# Side-chain substitutions in a minibinder against a halobacterial thioredoxin-like protein

A methionine sits on a helix of the target, a thiol-disulfide isomerase or thioredoxin from Halobacteria. With a nearby proline and leucine, it forms a nonpolar patch bordered by polar loops, and here it faces a 72-residue minibinder. All structures and binding effects described below are inferred by computation, not observed in experiments.

Target sequence: MSTRSDGKPVRLADADELDDLLAAEPLVLLELYTNGCGKCQAMEPVIGTVARVTDATVAMANPGDDMTLLDRFEVRSTPTFVLLRDGEQVATLADGFVETDRMVTFVESGGESER

Starting binder: QNYSRRARRLMAEARRIKQELLRRLPGTGKAELVGNLFNNLNEAYVSGTESDAKIRRAASKLIAHMRKILNQ

The predicted pose of the binder on its target:
């Protein structure tokens, strides 16, 4: 029987926790955020919905807690969303606030809807 | 709580580069990112709650990342 956070995003403390999650979960939507990011706060209900209605495991990581994440994901703004399949980055989205339908589409299309 | 000369030099350098980035790219997501990252690091630095090694590593990585942004 599959048990998960039941549609709740998981907060990761560092790159090691991210690597553990990626080893366990075939599809991950990762949000890179910072403290003080208003658009990141506004995205909380959206990513909560994505966690409930898609097959993705939704995770959150703050480069302020582990700055190796900056280079790894080439973070230039927050929020930055990275879709990872089988541990590989397949798409990135960094457009500020993203509405729920668009984020669900991003996850379900594997990021192929637009470059 | 007393940071090494190297940690102090790295924090000062990070502050200078952050200020340059905010001056050159005001109102951008890049500016918001580096401002938030520096503020959080600086809070740990001034409060003395992190090890010298962690401060040096975080400041070094932030400097490198900001320089990449400025070189675009």

On binder helix 2, Leu37 lies against the target's Pro63, Met67 and Leu70, while Lys30, Leu33 and Asn36 meet the flanking loops. Helix 3 reaches the target from Met67 to Arg76. Each step alters the best design so far, called the reference, and is compared with it. Only improvements are carried forward.

## Step 1: Leu37 to Phe

Changing Leu37 to Phe on helix 2 is predicted to be severely damaging. Leucine fits among the target's Thr34, Pro63, Met67 and Leu70, whereas the variant cannot be placed reliably. The rigid ring is probably too large for this space.

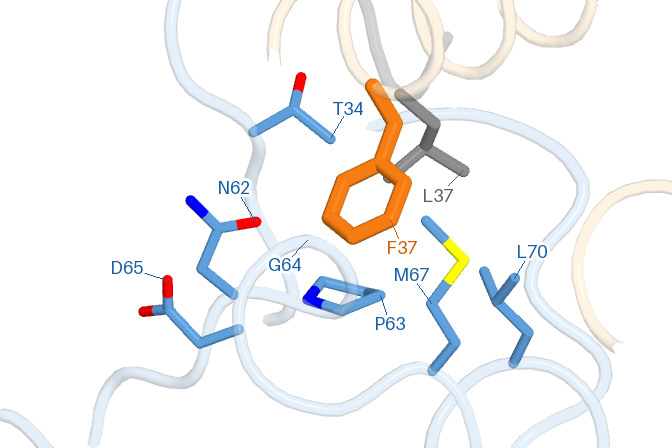
Leu37 (gray) to Phe (orange), laid onto the earlier pose, with target residues including Thr34, Pro63, Met67 and Leu70 in blue. Throughout, dashed lines are the polar contacts of just the one model drawn; the text counts only contacts that most of the models share.

## Step 2: Asn36 to Met

Predicted affinity is much lower when helix 2 residue Asn36 becomes Met. Asparagine hydrogen-bonds to target Thr34 and rests against it and Gly36. No dependable pose emerges for the variant, but losing the amide is a plausible cause.

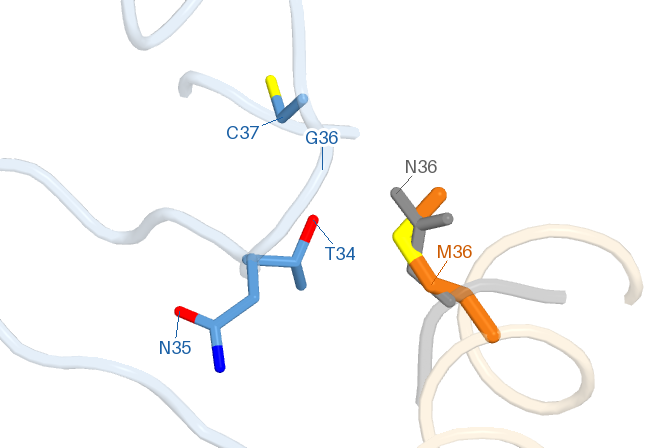
Asn36 to Met, beside target Thr34, Asn35, Gly36 and Cys37.

## Step 3: Glu32 to Phe

The calculation strongly disfavors Glu32 to Phe on helix 2. Glutamate only grazes target Gly36, Cys37 and Gly38. The ring settles on Cys37, while binder Asn36 trades contact with target Gly36 for a hydrogen bond to the target's Asn35 backbone. These small shifts do not readily explain so large a penalty.

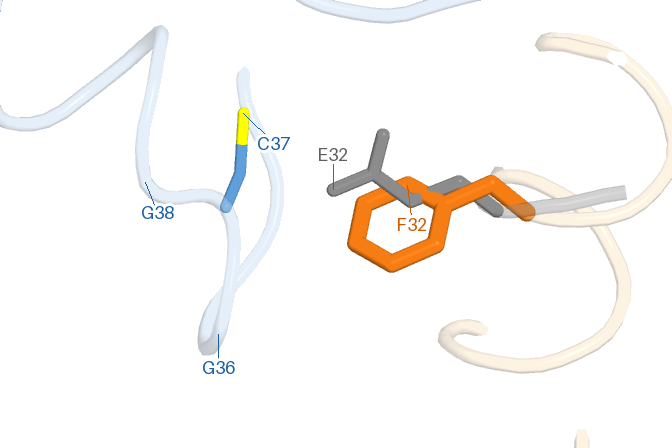
Glu32 to Phe, with target Gly36, Cys37 and Gly38.

## Step 4: Lys68 to Ile

Lys68 to Ile, on helix 3, is predicted to be tolerated, without gain. A salt bridge to target Asp71 gives way to glancing contact with Asp71 and Arg76. The ion pair may be worth little because water competes for both charges. The reference keeps lysine.

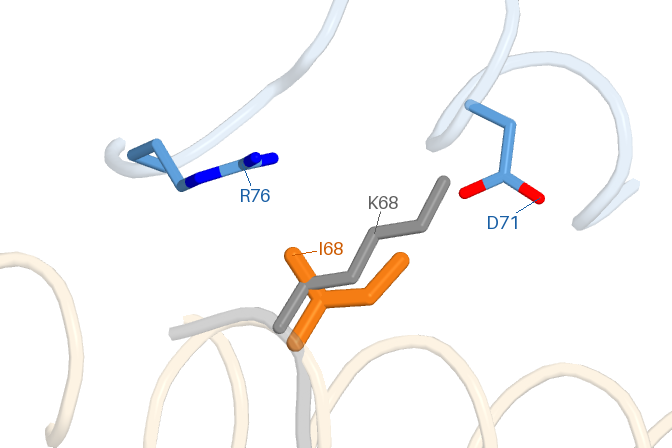
Lys68 to Ile, near target Asp71 and Arg76.

## Step 5: Asn40 to Gln

Predicted affinity is much higher when helix 2 residue Asn40 becomes Gln. Asparagine scarcely reaches target Asn35. Glutamine hydrogen-bonds to the target's Asn35, Asn62, Asp65 and Gly64 backbone, and lies against that glycine. An extra methylene apparently brings the amide within range, outweighing the contact binder Leu33 loses with target Ser77. This variant becomes the reference.

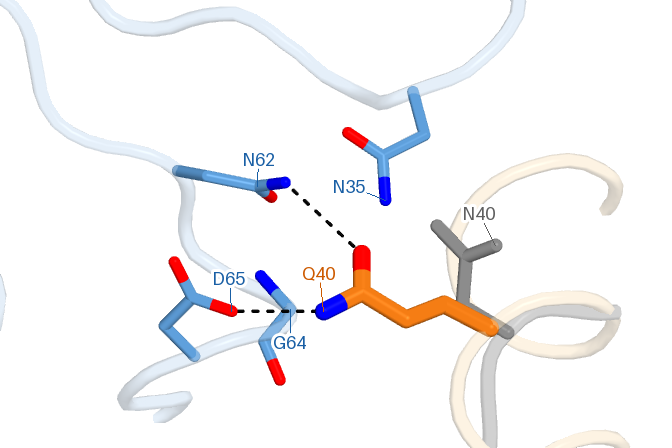
Asn40 to Gln, with target Asn35, Asn62, Gly64 and Asp65.

## Step 6: Leu33 to Pro

Leu33 to Pro, within helix 2, is far inferior by the score. Packing moves from target Val75 and Arg76 to Ser77 and Thr78, and binder Lys30 loses both its packing and its backbone hydrogen bond with Arg76. Proline lacks an amide hydrogen and likely distorts this part of the helix.

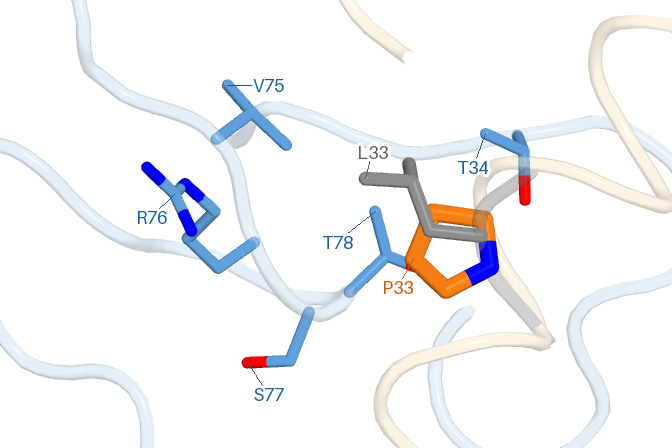
Leu33 to Pro, along target Val75, Arg76, Ser77 and Thr78.

## Step 7: Asn36 to Leu

Substituting Leu for Asn36 lowers predicted affinity. Leucine touches target Gly36 and Cys37 as well as Thr34, and binder Leu33 regains target Ser77. The added packing seems not to repay the lost hydrogen bond to Thr34.

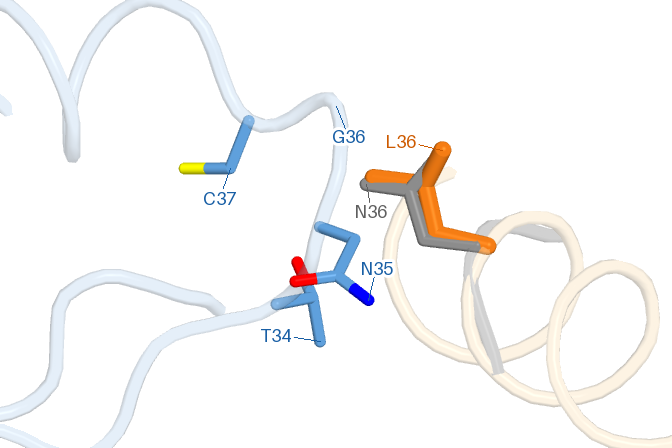
Asn36 to Leu, beside target Thr34, Gly36 and Cys37.

## Step 8: Leu21 to Val and Ile69 to Leu

Together, Leu21 to Val on helix 1 and Ile69 to Leu on helix 3 are predicted to be advantageous. Position 21 has no lasting target contact in either form. Ile69 has none in the current reference, but Leu69 leans on target Arg76. Leucine's shape may suit the arginine's aliphatic stem, although neither substitution is tested alone. Both enter the reference.

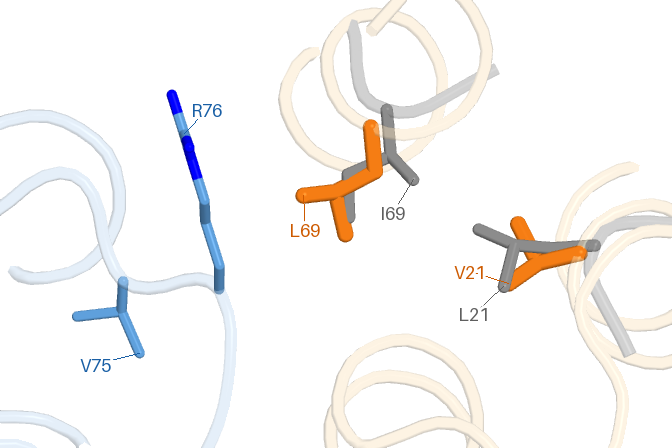
Ile69 to Leu and Leu21 to Val, with target Val75 and Arg76.

## Step 9: Leu41 to Met

The calculation is indifferent to Leu41 to Met on helix 2. A marginal contact with target Met67 becomes firmer, while binder Gln72 loses a hydrogen bond to target Arg76. These effects may cancel or may both be small. Leu41 stays.

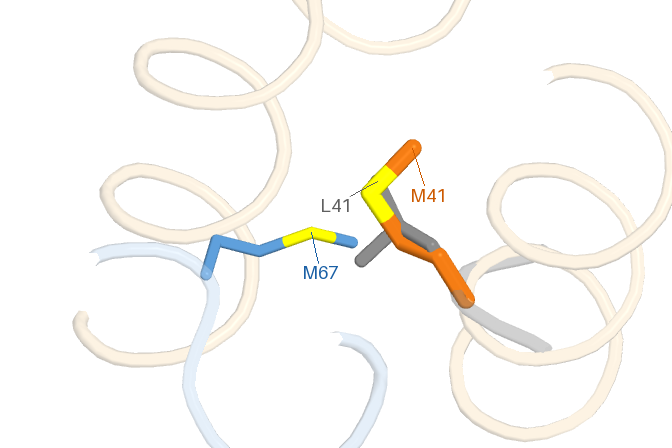
Leu41 to Met, next to target Met67.

## Step 10: Asn36 to Ser

Asn36 to Ser is inferior by the score. Serine still touches target Thr34 but makes no hydrogen bond to it, suggesting that polarity is insufficient without the reach of asparagine.

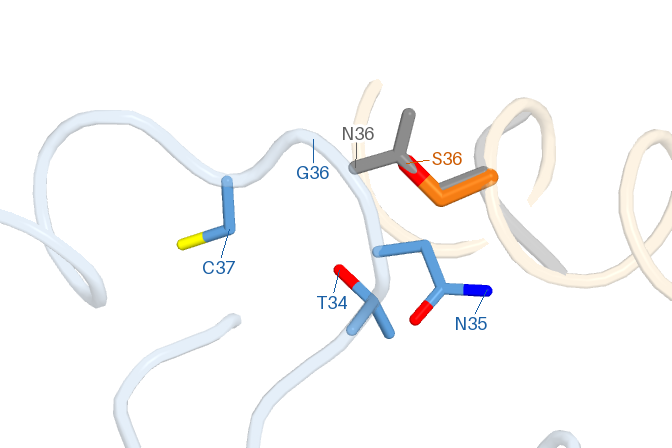
Asn36 to Ser, with target Thr34, Asn35 and Gly36.

## Step 11: Leu33 to Trp and Lys68 to Arg

Combining Leu33 to Trp with Lys68 to Arg is heavily disfavored by the calculation. The original residues meet target Val75 and Arg76, and target Asp71, respectively; the variant has no trustworthy pose. Since position 68 tolerates isoleucine and arginine preserves the charge, the bulky tryptophan is the likelier cause, though it is not isolated.

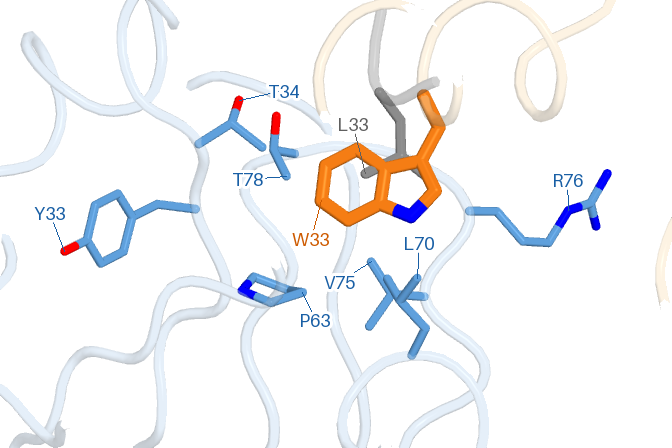
Leu33 to Trp, among target Thr34, Leu70, Val75 and Arg76.

## Step 12: Glu32 to Trp

Glu32 to Trp is predicted to be damaging. Glutamate's faint contacts with target Gly36 through Gly38 disappear, and tryptophan finds no stable partner. Both aromatic residues thus fare poorly here, for reasons the contacts leave unclear.

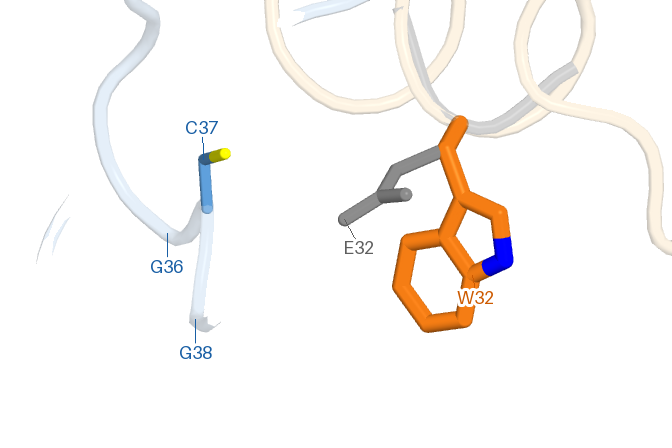
Glu32 to Trp, near target Gly36, Cys37 and Gly38.

## Step 13: Asn36 to Met

Made in the present reference, Asn36 to Met sharply lowers predicted affinity. Methionine lies against target Thr34 and Gly36 without the hydrogen bond, and binder Leu37 loses touch with target Met67. The result again points to a need for the amide.

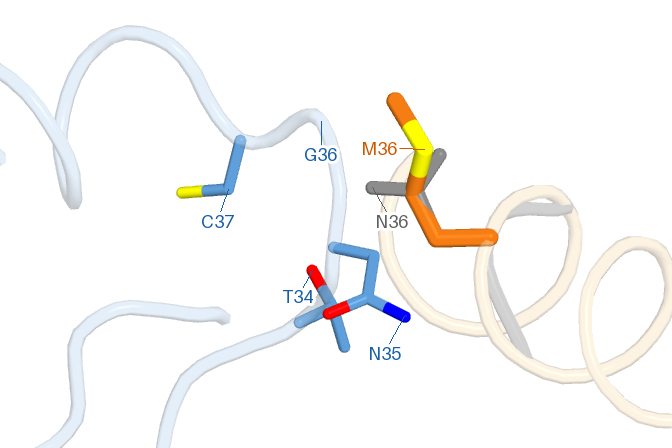
Asn36 to Met, along target Thr34 through Cys37.

## Step 14: Gln72 to Phe

At the binder's C-terminus, Gln72 to Phe leaves predicted affinity about the same. The hydrogen bond to target Arg76 is lost, and the ring makes no persistent contact. A bond from a presumably mobile chain end may contribute little. Gln72 remains.

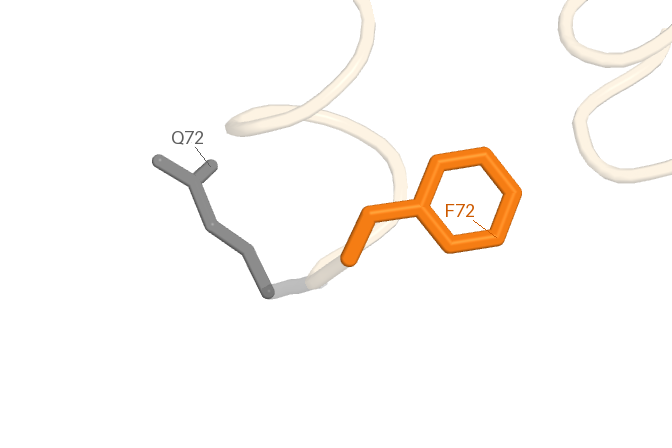
Gln72 to Phe, with the old binder laid onto the new pose and no target residue near enough to draw.

## Step 15: Gln40 to Arg and Ala58 to Trp

Gln40 to Arg, paired with Ala58 to Trp on helix 3, is about level with the reference by the score. Arginine stays against target Gly64 but replaces glutamine's hydrogen bonds with a salt bridge to target Asp65. Where alanine only brushes target Met67, tryptophan covers Asp66, Met67 and Thr68, while binder Leu37 loses Met67. Gains may offset losses, and neither substitution is kept.

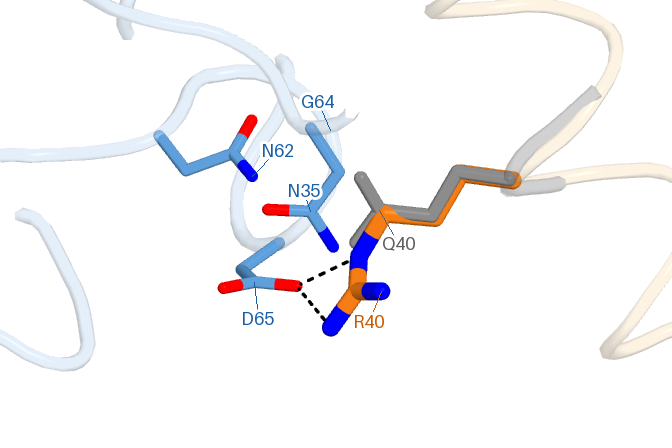
Gln40 to Arg, with target Asn35, Asn62, Gly64 and Asp65.

## Step 16: Asn36 to Leu and His65 to Asn

The pair Asn36 to Leu and His65 to Asn is predicted to be very damaging. Leu36 again exchanges the hydrogen bond to target Thr34 for wider packing. On helix 3, Asn65 still touches target Leu70 but lacks histidine's bond to the target's Val75 backbone, and binder Leu37 loses target Met67. The penalty exceeds that of step 7, suggesting that His65 matters, although the references differ.

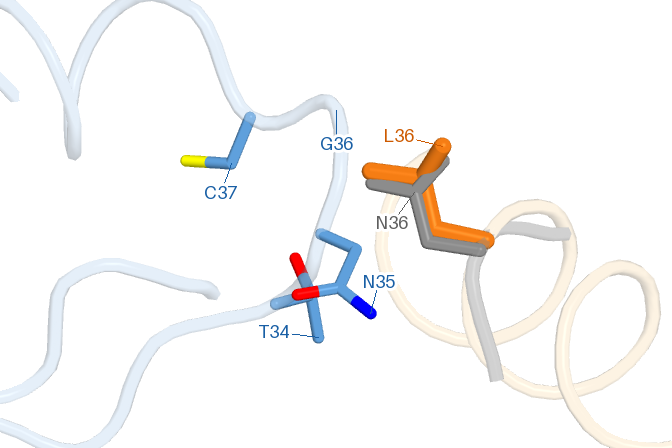
Asn36 to Leu, facing target Thr34, Gly36 and Cys37.

## Step 17: Lys61 to Ile

Lys61 to Ile, on helix 3, is superior by the score. Lysine lies across target Met67 and Thr68, whereas isoleucine touches only Met67. A compact, uncharged side chain probably suits the methionine better despite its narrower contact. Ile61 joins the reference.

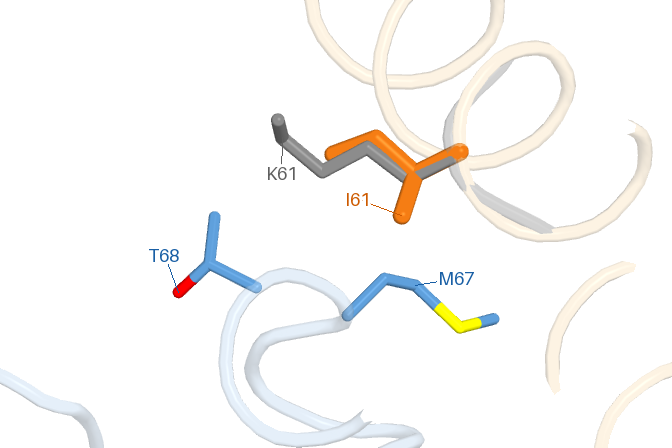
Lys61 to Ile, beside target Met67 and Thr68.

## Step 18: Leu37 to Gln and Leu62 to Tyr

With Leu37 to Gln on helix 2 and Leu62 to Tyr on helix 3, predicted affinity is far lower. Both leucines contact target Met67, and the variant yields no reliable complex. Burying an amide in the nonpolar patch, crowding it with tyrosine, or both could be responsible.

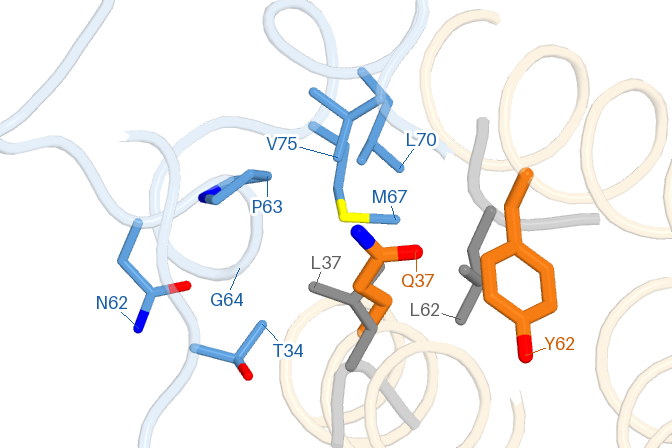
Leu37 to Gln and Leu62 to Tyr, with target Thr34, Pro63, Met67 and Leu70.

## The resulting design

The best design is that of step 17: QNYSRRARRLMAEARRIKQEVLRRLPGTGKAELVGNLFNQLNEAYVSGTESDAKIRRAASILIAHMRKLLNQ

It carries Leu21 to Val, Asn40 to Gln, Lys61 to Ile and Ile69 to Leu. Its interface is modelled with confidence, and it is far superior to the start by the score.

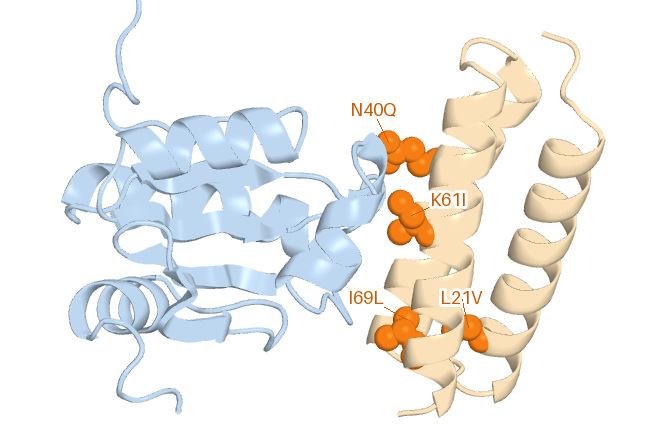
The final complex, with the target pale blue, the binder pale orange and side chains that differ from the start as orange spheres.

## What this target wants from a binder

The predictions favor medium-sized aliphatic side chains around target Met67, supplied by binder Leu37, Ile61 and Leu62. Along target Val75 and Arg76, they favor leucine at binder position 33 and possibly 69, with Lys30 and His65 hydrogen-bonding to the target backbone.

At the polar loops, amides of suitable length are preferred: binder Asn36 for target Thr34, and binder Gln40 for target Asn35, Asn62, Gly64 and Asp65. Binder positions 41, 68 and 72 accept the alternatives tried.

The calculations argue against aromatic residues at binder positions 32 and 37, proline and probably tryptophan at 33, and giving up the hydrogen bond of Asn36, even in exchange for more packing.